# Fitting a helical minibinder to a sigma-70 factor

How does a small protein grip a surface where oily side chains and charges sit side by side? This site on an RNA polymerase sigma-70 factor from Fulvivirgaceae mixes leucines, isoleucines and aromatic rings with arginines and acidic residues. A binder has to cover the nonpolar parts without cutting charged groups off from water or a partner.

The target sequence: MREKDLIRKIRNGNEKAFRQLYTLHFHKIANYAFRLLRSEEDTREVVQDVFLKIWNKRRELNPETPLTHLLFKITKFTAIDAIRKQQTRPRIVPLGEAHQEYLLSFDNELNSRELQATYTKMLERLPEKRKRIFQMSRDENLSHREIAERLDISVKTVETHIRLALQQFREYLKDQSNTLMLIILFLLE

The starting binder, a 66-residue design with two helices: SLSKKERRDKITGYLIRILISLIDNTIDAMIEAKKSGDPNAKEIHDSLKKIAKFLTFNLNILIIIG

Co-folded model of the target and the binder:
């Protein structure tokens, strides 16, 4: 069933279509959320919240717009909100609409362009097969098993390519004039 | 006891939380600078905006490489 047809049925309250959407996107959303949360329990809760939000706002879904970008955007902000609720120091001023708009502005316009340029340069340093595997993991958010099945290679081979790609990226980033990134990379060593 | 991957996952999680807190605090300071009667309010706001963008960029890179 094409995604457009699935979205139309979901807009009309079709629970079977929603369960199919959940099954199609669950692993990708969970993989992405875990990279932010680094907690299986928190990831499970955030993923549930993401899909609950989609169901509750189902009538606003646009069948002509790819759902994947919306899902990842909702996931990112839901995960960040979950992290904020875990902060031990209470905020002096509650988060308001102005604060949220600054966050969205930074993510959608300036950091997106600079981030994409840096990501492209990091990918260009990889052998073609490793680049493809990394993009399937990070851009398509496929599990290592799903990547292995699609490329007809072992899961161990996929894991090796991802590990080596990350190592190459960390080495590339060490050469950049960015003191905060150097501190981050040192702590990750 | 912890594997190298497990250690990286833990440190990445802490760094993400720290970066989110720093971004939130910087944005709060931007909002306060805008409200102030300080003659340098615009310069303070614009400098804090550059810091918030820098922190956000590093957060997004960390999510990719962590």
């Amino acid at each position: 069933m094409r995604e457009k047809d699935l979205i139309r049925k979901i807009r009309n309250g079709n629970e079977k279509a929603f369960r199919q959407l959940y099954t199609l996107h669950f692993h990708k959303i969970a993989n992405y959320a875990f990279r932010l949360l680094r907690s299986e329990e928190d990831t499970r809760e955030v993923v549930q919240d993401v899909f609950l939000k989609i169901w509750n706002k189902r009538r606003e879904l646009n069948p002509e717009t790819p759902l994947t970008h919306l899902l990842f955007k909702i996931t990112k902000f839901t995960a960040i909100d979950a992290i904020r609720k875990q902060q031990t120091r209470p905020r002096i001023v509650p988060l308001g609409e102005a604060h949220q708009e600054y966050l969205l502005s930074f993510d959608n316009e300036l950091n997106s362009r600079e981030l994409q340029a840096t990501y492209t340069k990091m990918l260009e340093r990889l052998p073609e097969k490793r680049k493809r595997i990394f993009q399937m993991s990070r851009d398509e958010n496929l599990s290592h098993r799903e990547i292995a099945e699609r490329l007809d290679i072992s899961v161990k081979t996929v894991e090796t390519h991802i590990r080596l790609a990350l190592q190459q990226f960390r080495e590339y980033l060490k050469d950049q004039s960015n003191t905060l990134m150097l501190i981050i990379l040192f702590l990750l060593e | 006891s912890l594997s190298k991957k497990e250690r990286r996952d833990k440190i990445t999680g802490y760094l993400i939380r720290i970066l989110i807190s720093l971004i939130d605090n910087t944005i709060d300071a931007m909002i306060e600078a805008k409200k102030s009667g300080d003659p340098n309010a615009k310069e303070i706001h614009d400098s804090l905006k550059k810091i918030a963008k820098f922190l956000t960029f590093n957060l997004n890179i960390l999510i990719i490489i962590g």

All structures and binding effects here are model predictions, not experimental findings. Each design is compared with the parent sequence, meaning the best one found up to that point.

## 1. What do F57Y and I65V do to the second helix?

Together, F57Y and I65V are predicted to be neutral. Binder Tyr57 keeps the phenylalanine's contacts with target Glu114, Leu115 and Thr118, reaches Leu110 and adds a hydrogen bond to Thr118. Binder Val65 still meets target Phe169 and Leu173, and picks up Met122. Both substitutions preserve the broad character of the side chain, which may explain why little changes. The parent sequence stays.

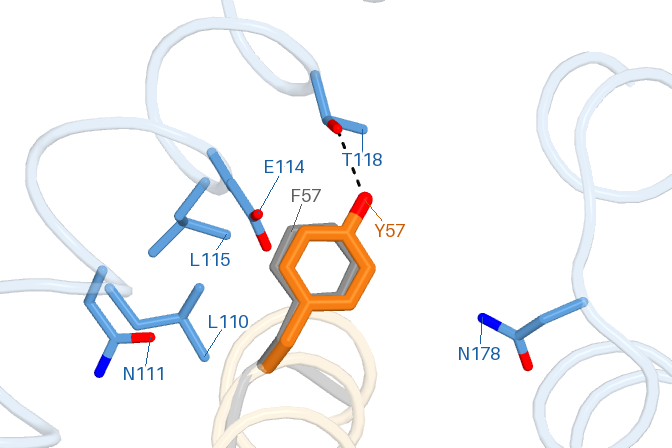
F57Y near target Leu110, Glu114, Leu115 and Thr118, with the old side chain gray, the new one orange and target residues blue. In every panel, a dashed line is a polar contact in that particular model; the text goes by what most predictions agree on, which may be fewer bonds.

## 2. How do S21P and F54I fare together?

With S21P and F54I, the modelled interface improves. In the first helix, binder Pro21 rests against target Gln87, which serine only grazed. In the second, Ile54 gives up the phenylalanine's packing against target Asn178 and Leu180, merely brushing Asn178. Binder Asn58 also loses its hydrogen bond to Asn178.

These contacts don't readily explain the gain, particularly as proline usually strains a helix, and neither substitution can be credited alone. Both enter the parent sequence.

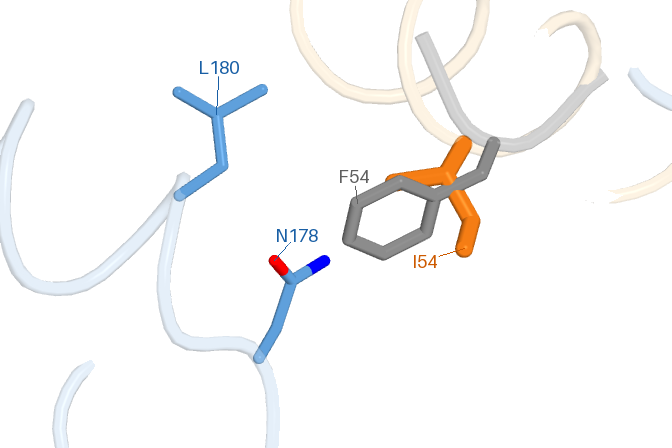
F54I beside target Asn178 and Leu180.

## 3. What happens when I65D puts an acid near the C-terminus?

I65D is predicted to be strongly deleterious. Binder Ile65 lay against target Phe169 and Leu173, with a backbone hydrogen bond to Arg170. Aspartate instead forms a salt bridge with target Arg138 and touches Leu188. The binder shifts, and its Arg7 loses hydrogen bonds to the target's C-terminal backbone. A new ion pair apparently cannot make up for leaving the hydrophobic patch.

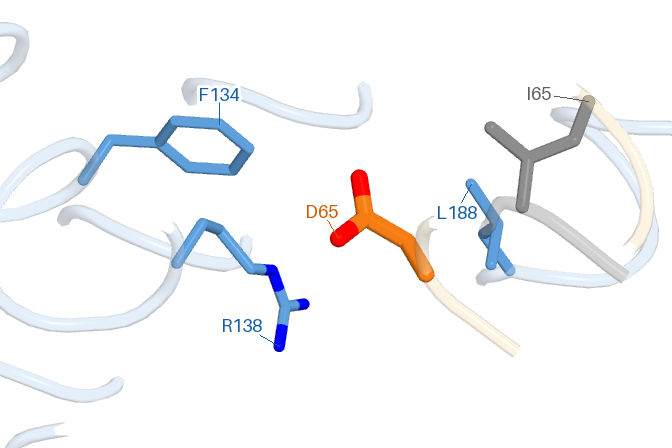
I65D with target Phe134, Arg138 and Leu188, the old binder laid onto the new pose.

## 4. And what about I65M at the same position?

The modelled interface is essentially unchanged by I65M. Binder Met65 keeps target Phe169 and Leu173 and also lies against Leu166 and Arg170, though the backbone hydrogen bond to Arg170 goes. Taken with valine and aspartate, this suggests that being nonpolar matters more here than exact shape. The parent sequence keeps Ile65.

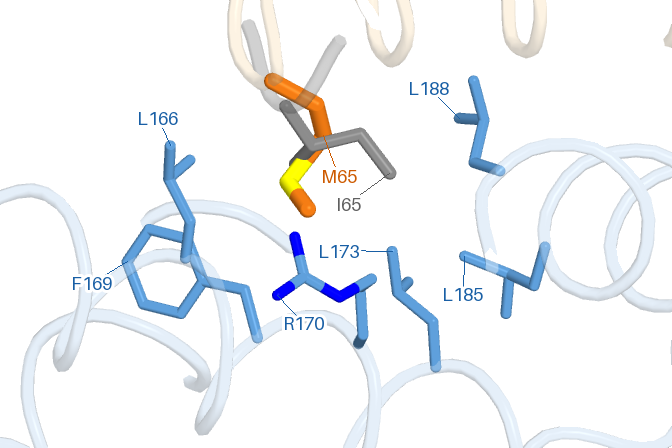
I65M among target Leu166, Phe169, Arg170 and Leu173.

## 5. How does the first helix respond to R17Q and D24E?

Under R17Q and D24E, the modelled interface deteriorates sharply. Binder Arg17 made a salt bridge with target Asp42, hydrogen-bonded to Gln86 and the Leu37 backbone, and leaned on Ile83. Shorter, uncharged glutamine keeps none of this and only skims Gln87. Binder Glu24 retains the salt bridge to target Arg84 but loses His99. Dismantling the arginine's network is a plausible cause, although the two effects cannot be separated.

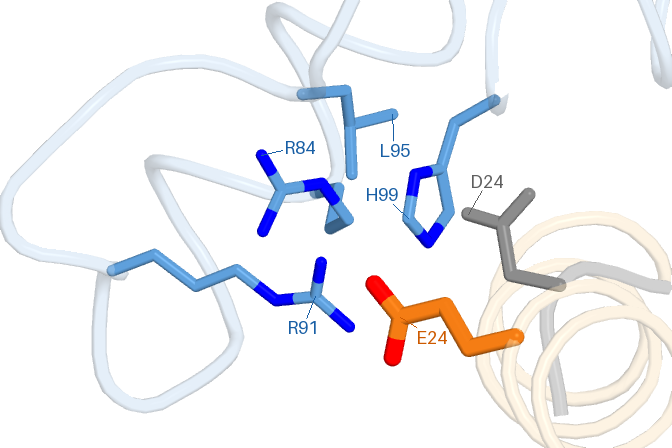
D24E with target Arg84, Arg91, Leu95 and His99.

## 6. What does trimming a carbon with I20V change?

I20V is predicted to be neutral. Binder Ile20 spans target Ile80 and Ile83, while valine reaches only Ile83. Valine is still hydrophobic and branched at the beta carbon, which may be enough for this spot. Ile20 remains in the parent sequence.

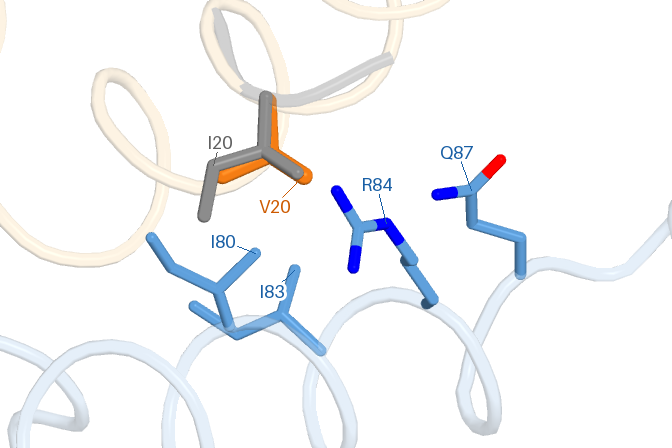
I20V near target Ile80, Ile83, Arg84 and Gln87.

## 7. What is the effect of pairing L15P with I27V?

The combination of L15P and I27V is predicted to be deleterious. Binder Leu15 touched target Ile184, whereas proline makes no lasting contact and lacks the amide hydrogen that a helix normally uses. Binder Val27 holds on to target His99 and Tyr102 but falls short of Leu103 and Phe106. Lost packing, helix strain or both could be responsible, and neither substitution is kept.

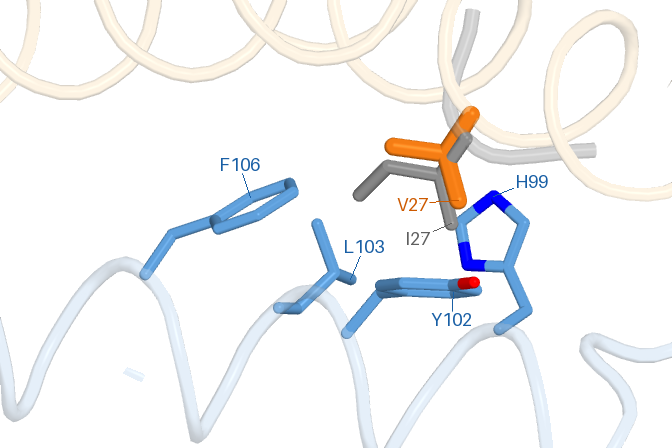
I27V facing target His99, Tyr102, Leu103 and Phe106.

## 8. How do the two acids of P21E and K49D affect the fit?

P21E with K49D makes the modelled interface deteriorate. Binder Glu21 trades proline's contact with target Gln87 for a salt bridge to Arg89. Binder Lys49 lay against target Phe106, which the short aspartate hardly reaches. Lysine's hydrocarbon stem can cover an aromatic ring, and an exposed salt bridge may be poor compensation for the lost packing, though the pair leaves the cause open.

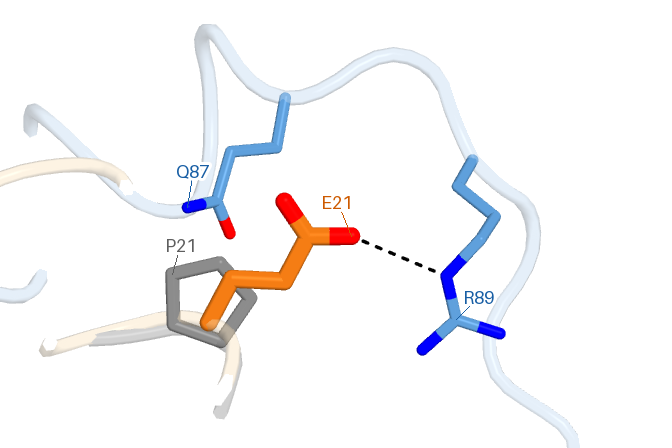
P21E with target Gln87 and Arg89.

## 9. What comes of swapping rings with H45F?

H45F is predicted to be beneficial. Binder His45, in the second helix, hydrogen-bonded to target Tyr102, and phenylalanine packs against that tyrosine instead. Binder Ile27, Met30 and Ile31 already gather around the same ring, so a nonpolar neighbour probably completes the cluster better than a polar one. Phe45 joins the parent sequence.

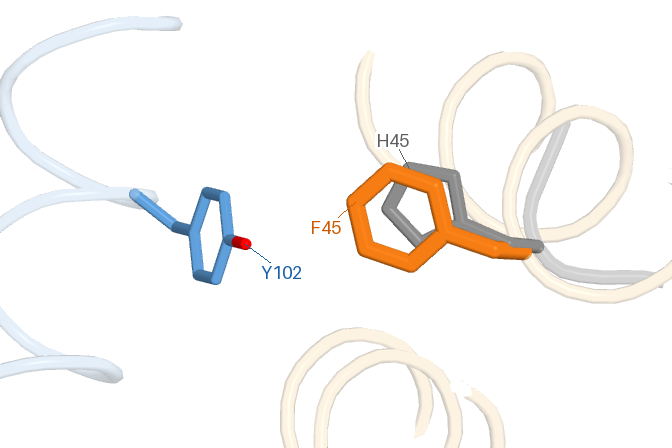
H45F next to target Tyr102.

## 10. What follows from I20L together with L55E?

I20L and L55E are predicted to be severely deleterious, and the binder can no longer be placed reliably. In the parent sequence, binder Ile20 sits against target Ile80 and Ile83, and Leu55 just grazes target Leu180. One substitution moves a branch point and the other puts a charge at a nonpolar position. With the placement so uncertain, there are no new contacts to interpret.

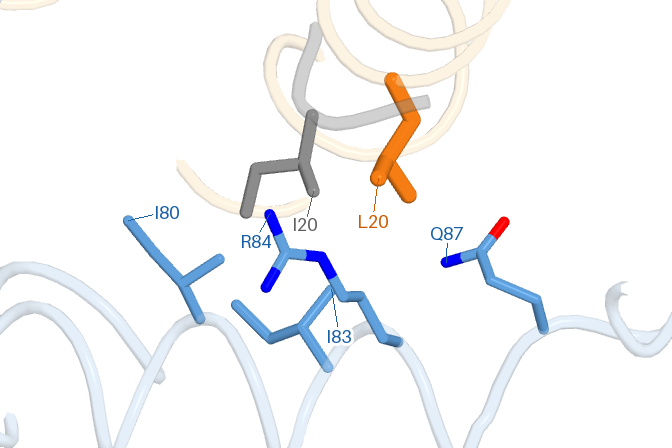
I20L with target Ile80, Ile83, Arg84 and Gln87, the variant laid onto the earlier design's pose.

## 11. What does I20L do on its own?

With I20L alone, the modelled interface deteriorates, though less than with the pair. Binder Leu20 still meets target Ile80 and Ile83, but distant contacts rearrange, and binder Ile64 loses target Tyr119 and its backbone hydrogen bond to Arg138. Since valine was tolerated, position 20 may prefer beta branching. The comparison also suggests that L55E added to the previous design's decline. Ile20 stays.

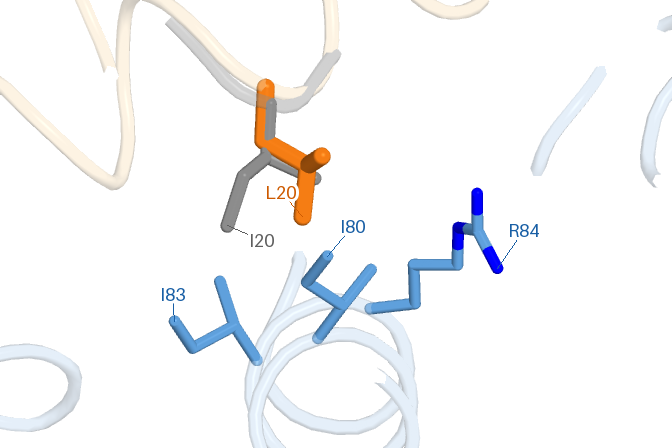
I20L beside target Ile80, Ile83 and Arg84.

## 12. Does it matter when T56I replaces a hydroxyl with hydrocarbon?

The modelled interface improves with T56I. Midway along the second helix, binder Thr56 touched only target Phe106, while isoleucine extends to Leu103, Asp107 and Leu110 as well. Elsewhere, binder Lys34 gains a hydrogen bond to target Tyr102, and binder Ile27 lets go of Phe106. The larger, nonpolar side chain likely fills a mostly hydrophobic stretch that threonine left underused. Ile56 is carried forward.

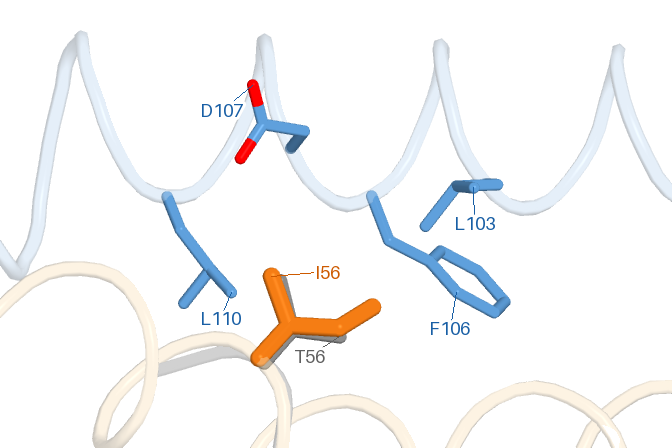
T56I among target Leu103, Phe106, Asp107 and Leu110.

## 13. Where do I11F and L59D leave the complex?

I11F plus L59D is predicted to be highly deleterious, leaving no trustworthy arrangement of the two chains. Binder Ile11 had nestled against target Leu187 and Leu188, and Leu59 had lightly touched target Leu36. A bulky ring might crowd the first site, or aspartate might be costly in the second's nonpolar surroundings. This design cannot distinguish the two.

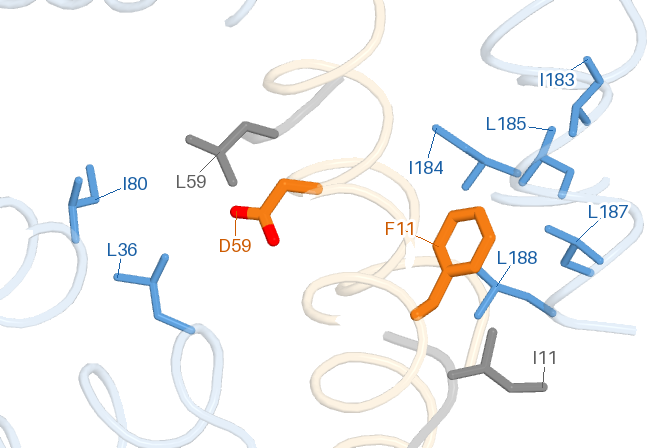
I11F and L59D with target Leu36, Ile184, Leu187 and Leu188, the variant laid onto the earlier design's pose.

## 14. What difference does the methyl group of G66A make?

G66A is predicted to be deleterious. The binder's terminal Gly66 makes only glancing contact with target Arg38 and Arg170, and alanine is similarly loose against Arg38 and Arg138. The contacts offer no clear explanation, though glycine's backbone freedom may help the chain end settle. The parent sequence retains it.

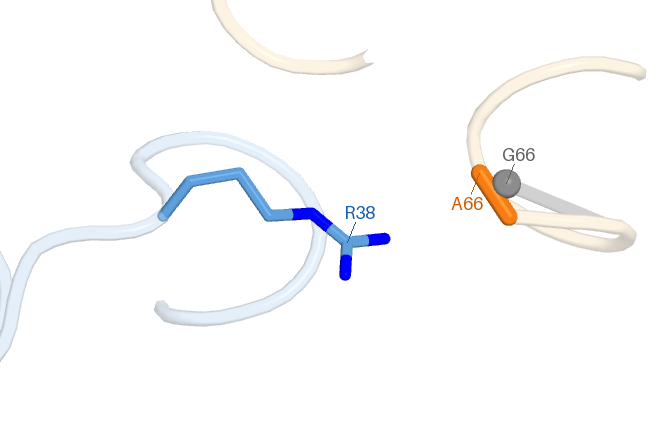
G66A near target Arg38.

## 15. How does the edge of the interface take L55F?

L55F has a neutral predicted effect. Binder Phe55 makes fuller contact with target Leu180 than leucine did, but with no overall gain. This peripheral position seems to accept either hydrophobic side chain, while the earlier glutamate hints that it is less tolerant of charge. Leu55 is kept.

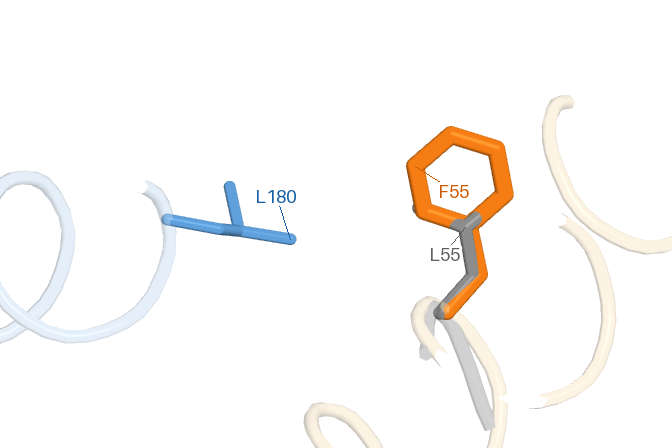
L55F beside target Leu180.

## 16. What happens when D24V removes a charge?

After D24V, the modelled interface deteriorates greatly. Binder Asp24 formed a salt bridge with target Arg84 and a hydrogen bond with His99. Valine touches Arg84 and Leu95 but can make neither bond, and the nearby salt bridge from binder Asp28 to target Arg91 disappears too. This basic patch appears to need a carboxylate. Glutamate supplied one earlier but missed His99, so length may also count, although R17Q clouds that comparison.

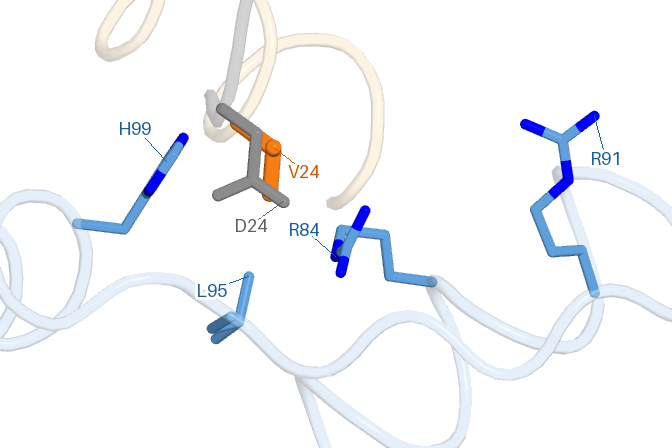
D24V with target Arg84, Arg91, Leu95 and His99.

## 17. What do L15I and I31N mean for the first helix?

L15I and I31N together are predicted to be very deleterious. Binder Leu15 by now only skims target Ile184 and Leu187, and isoleucine has no stable contact. Binder Ile31 fitted against target Ala98, His99 and Tyr102, all of which polar asparagine loses. At the helix's other end, binder Ile11 parts from target Leu188. Position 31 gives up more and is the likelier cause, but it was not tested alone.

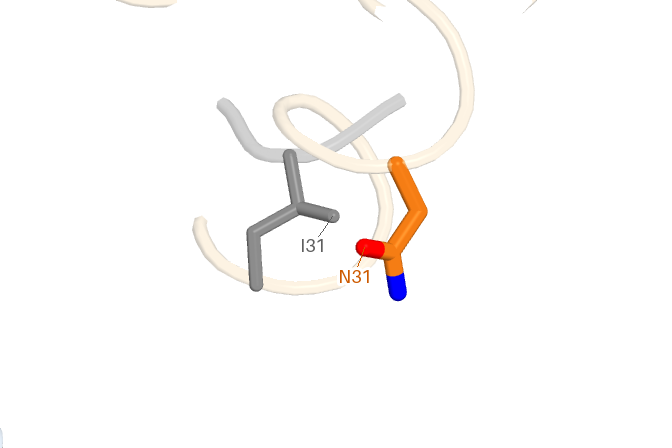
I31N with the old binder laid onto the new pose, and no target residue near enough to draw.

## What this target wants from a binder

The best sequence is design 12, which carries S21P, F54I, H45F and T56I. Its modelled interface is confidently placed and much improved over the start.

The final sequence: SLSKKERRDKITGYLIRILIPLIDNTIDAMIEAKKSGDPNAKEIFDSLKKIAKILIFNLNILIIIG

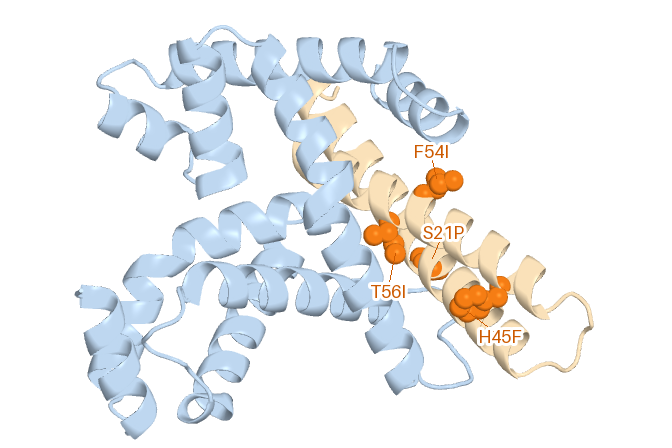
The final complex, with the target pale blue, the binder pale orange and the side chains that differ from the start as orange spheres.

The predictions favor nonpolar cover for the target helix bearing Tyr102, Leu103, Phe106 and Leu110. Binder Phe45 and Ile56 each help on their own, alongside Ile27, Met30, Ile31 and the stem of Lys49. Further along, binder position 57 accepts phenylalanine or tyrosine near target Leu115, and position 65 needs a hydrophobic side chain against Phe169 and Leu173. Binder position 20 does best with isoleucine or valine near target Ile83.

Charges are favored where they join a network: binder Asp24 with target Arg84 and His99, and probably binder Arg17 with target Asp42 and Gln86. Pro21 and Ile54 are supported only as a pair, and glycine is preferred to alanine at the binder's end.

The predictions argue against aspartate at binder position 65, leucine at 20 and valine at 24. On evidence from paired substitutions, they also discourage acids at 49, 55 and 59, a polar residue at 31, proline at 15 and a bulky ring at 11. Above all, they give little reason to trade established hydrophobic packing for a lone salt bridge.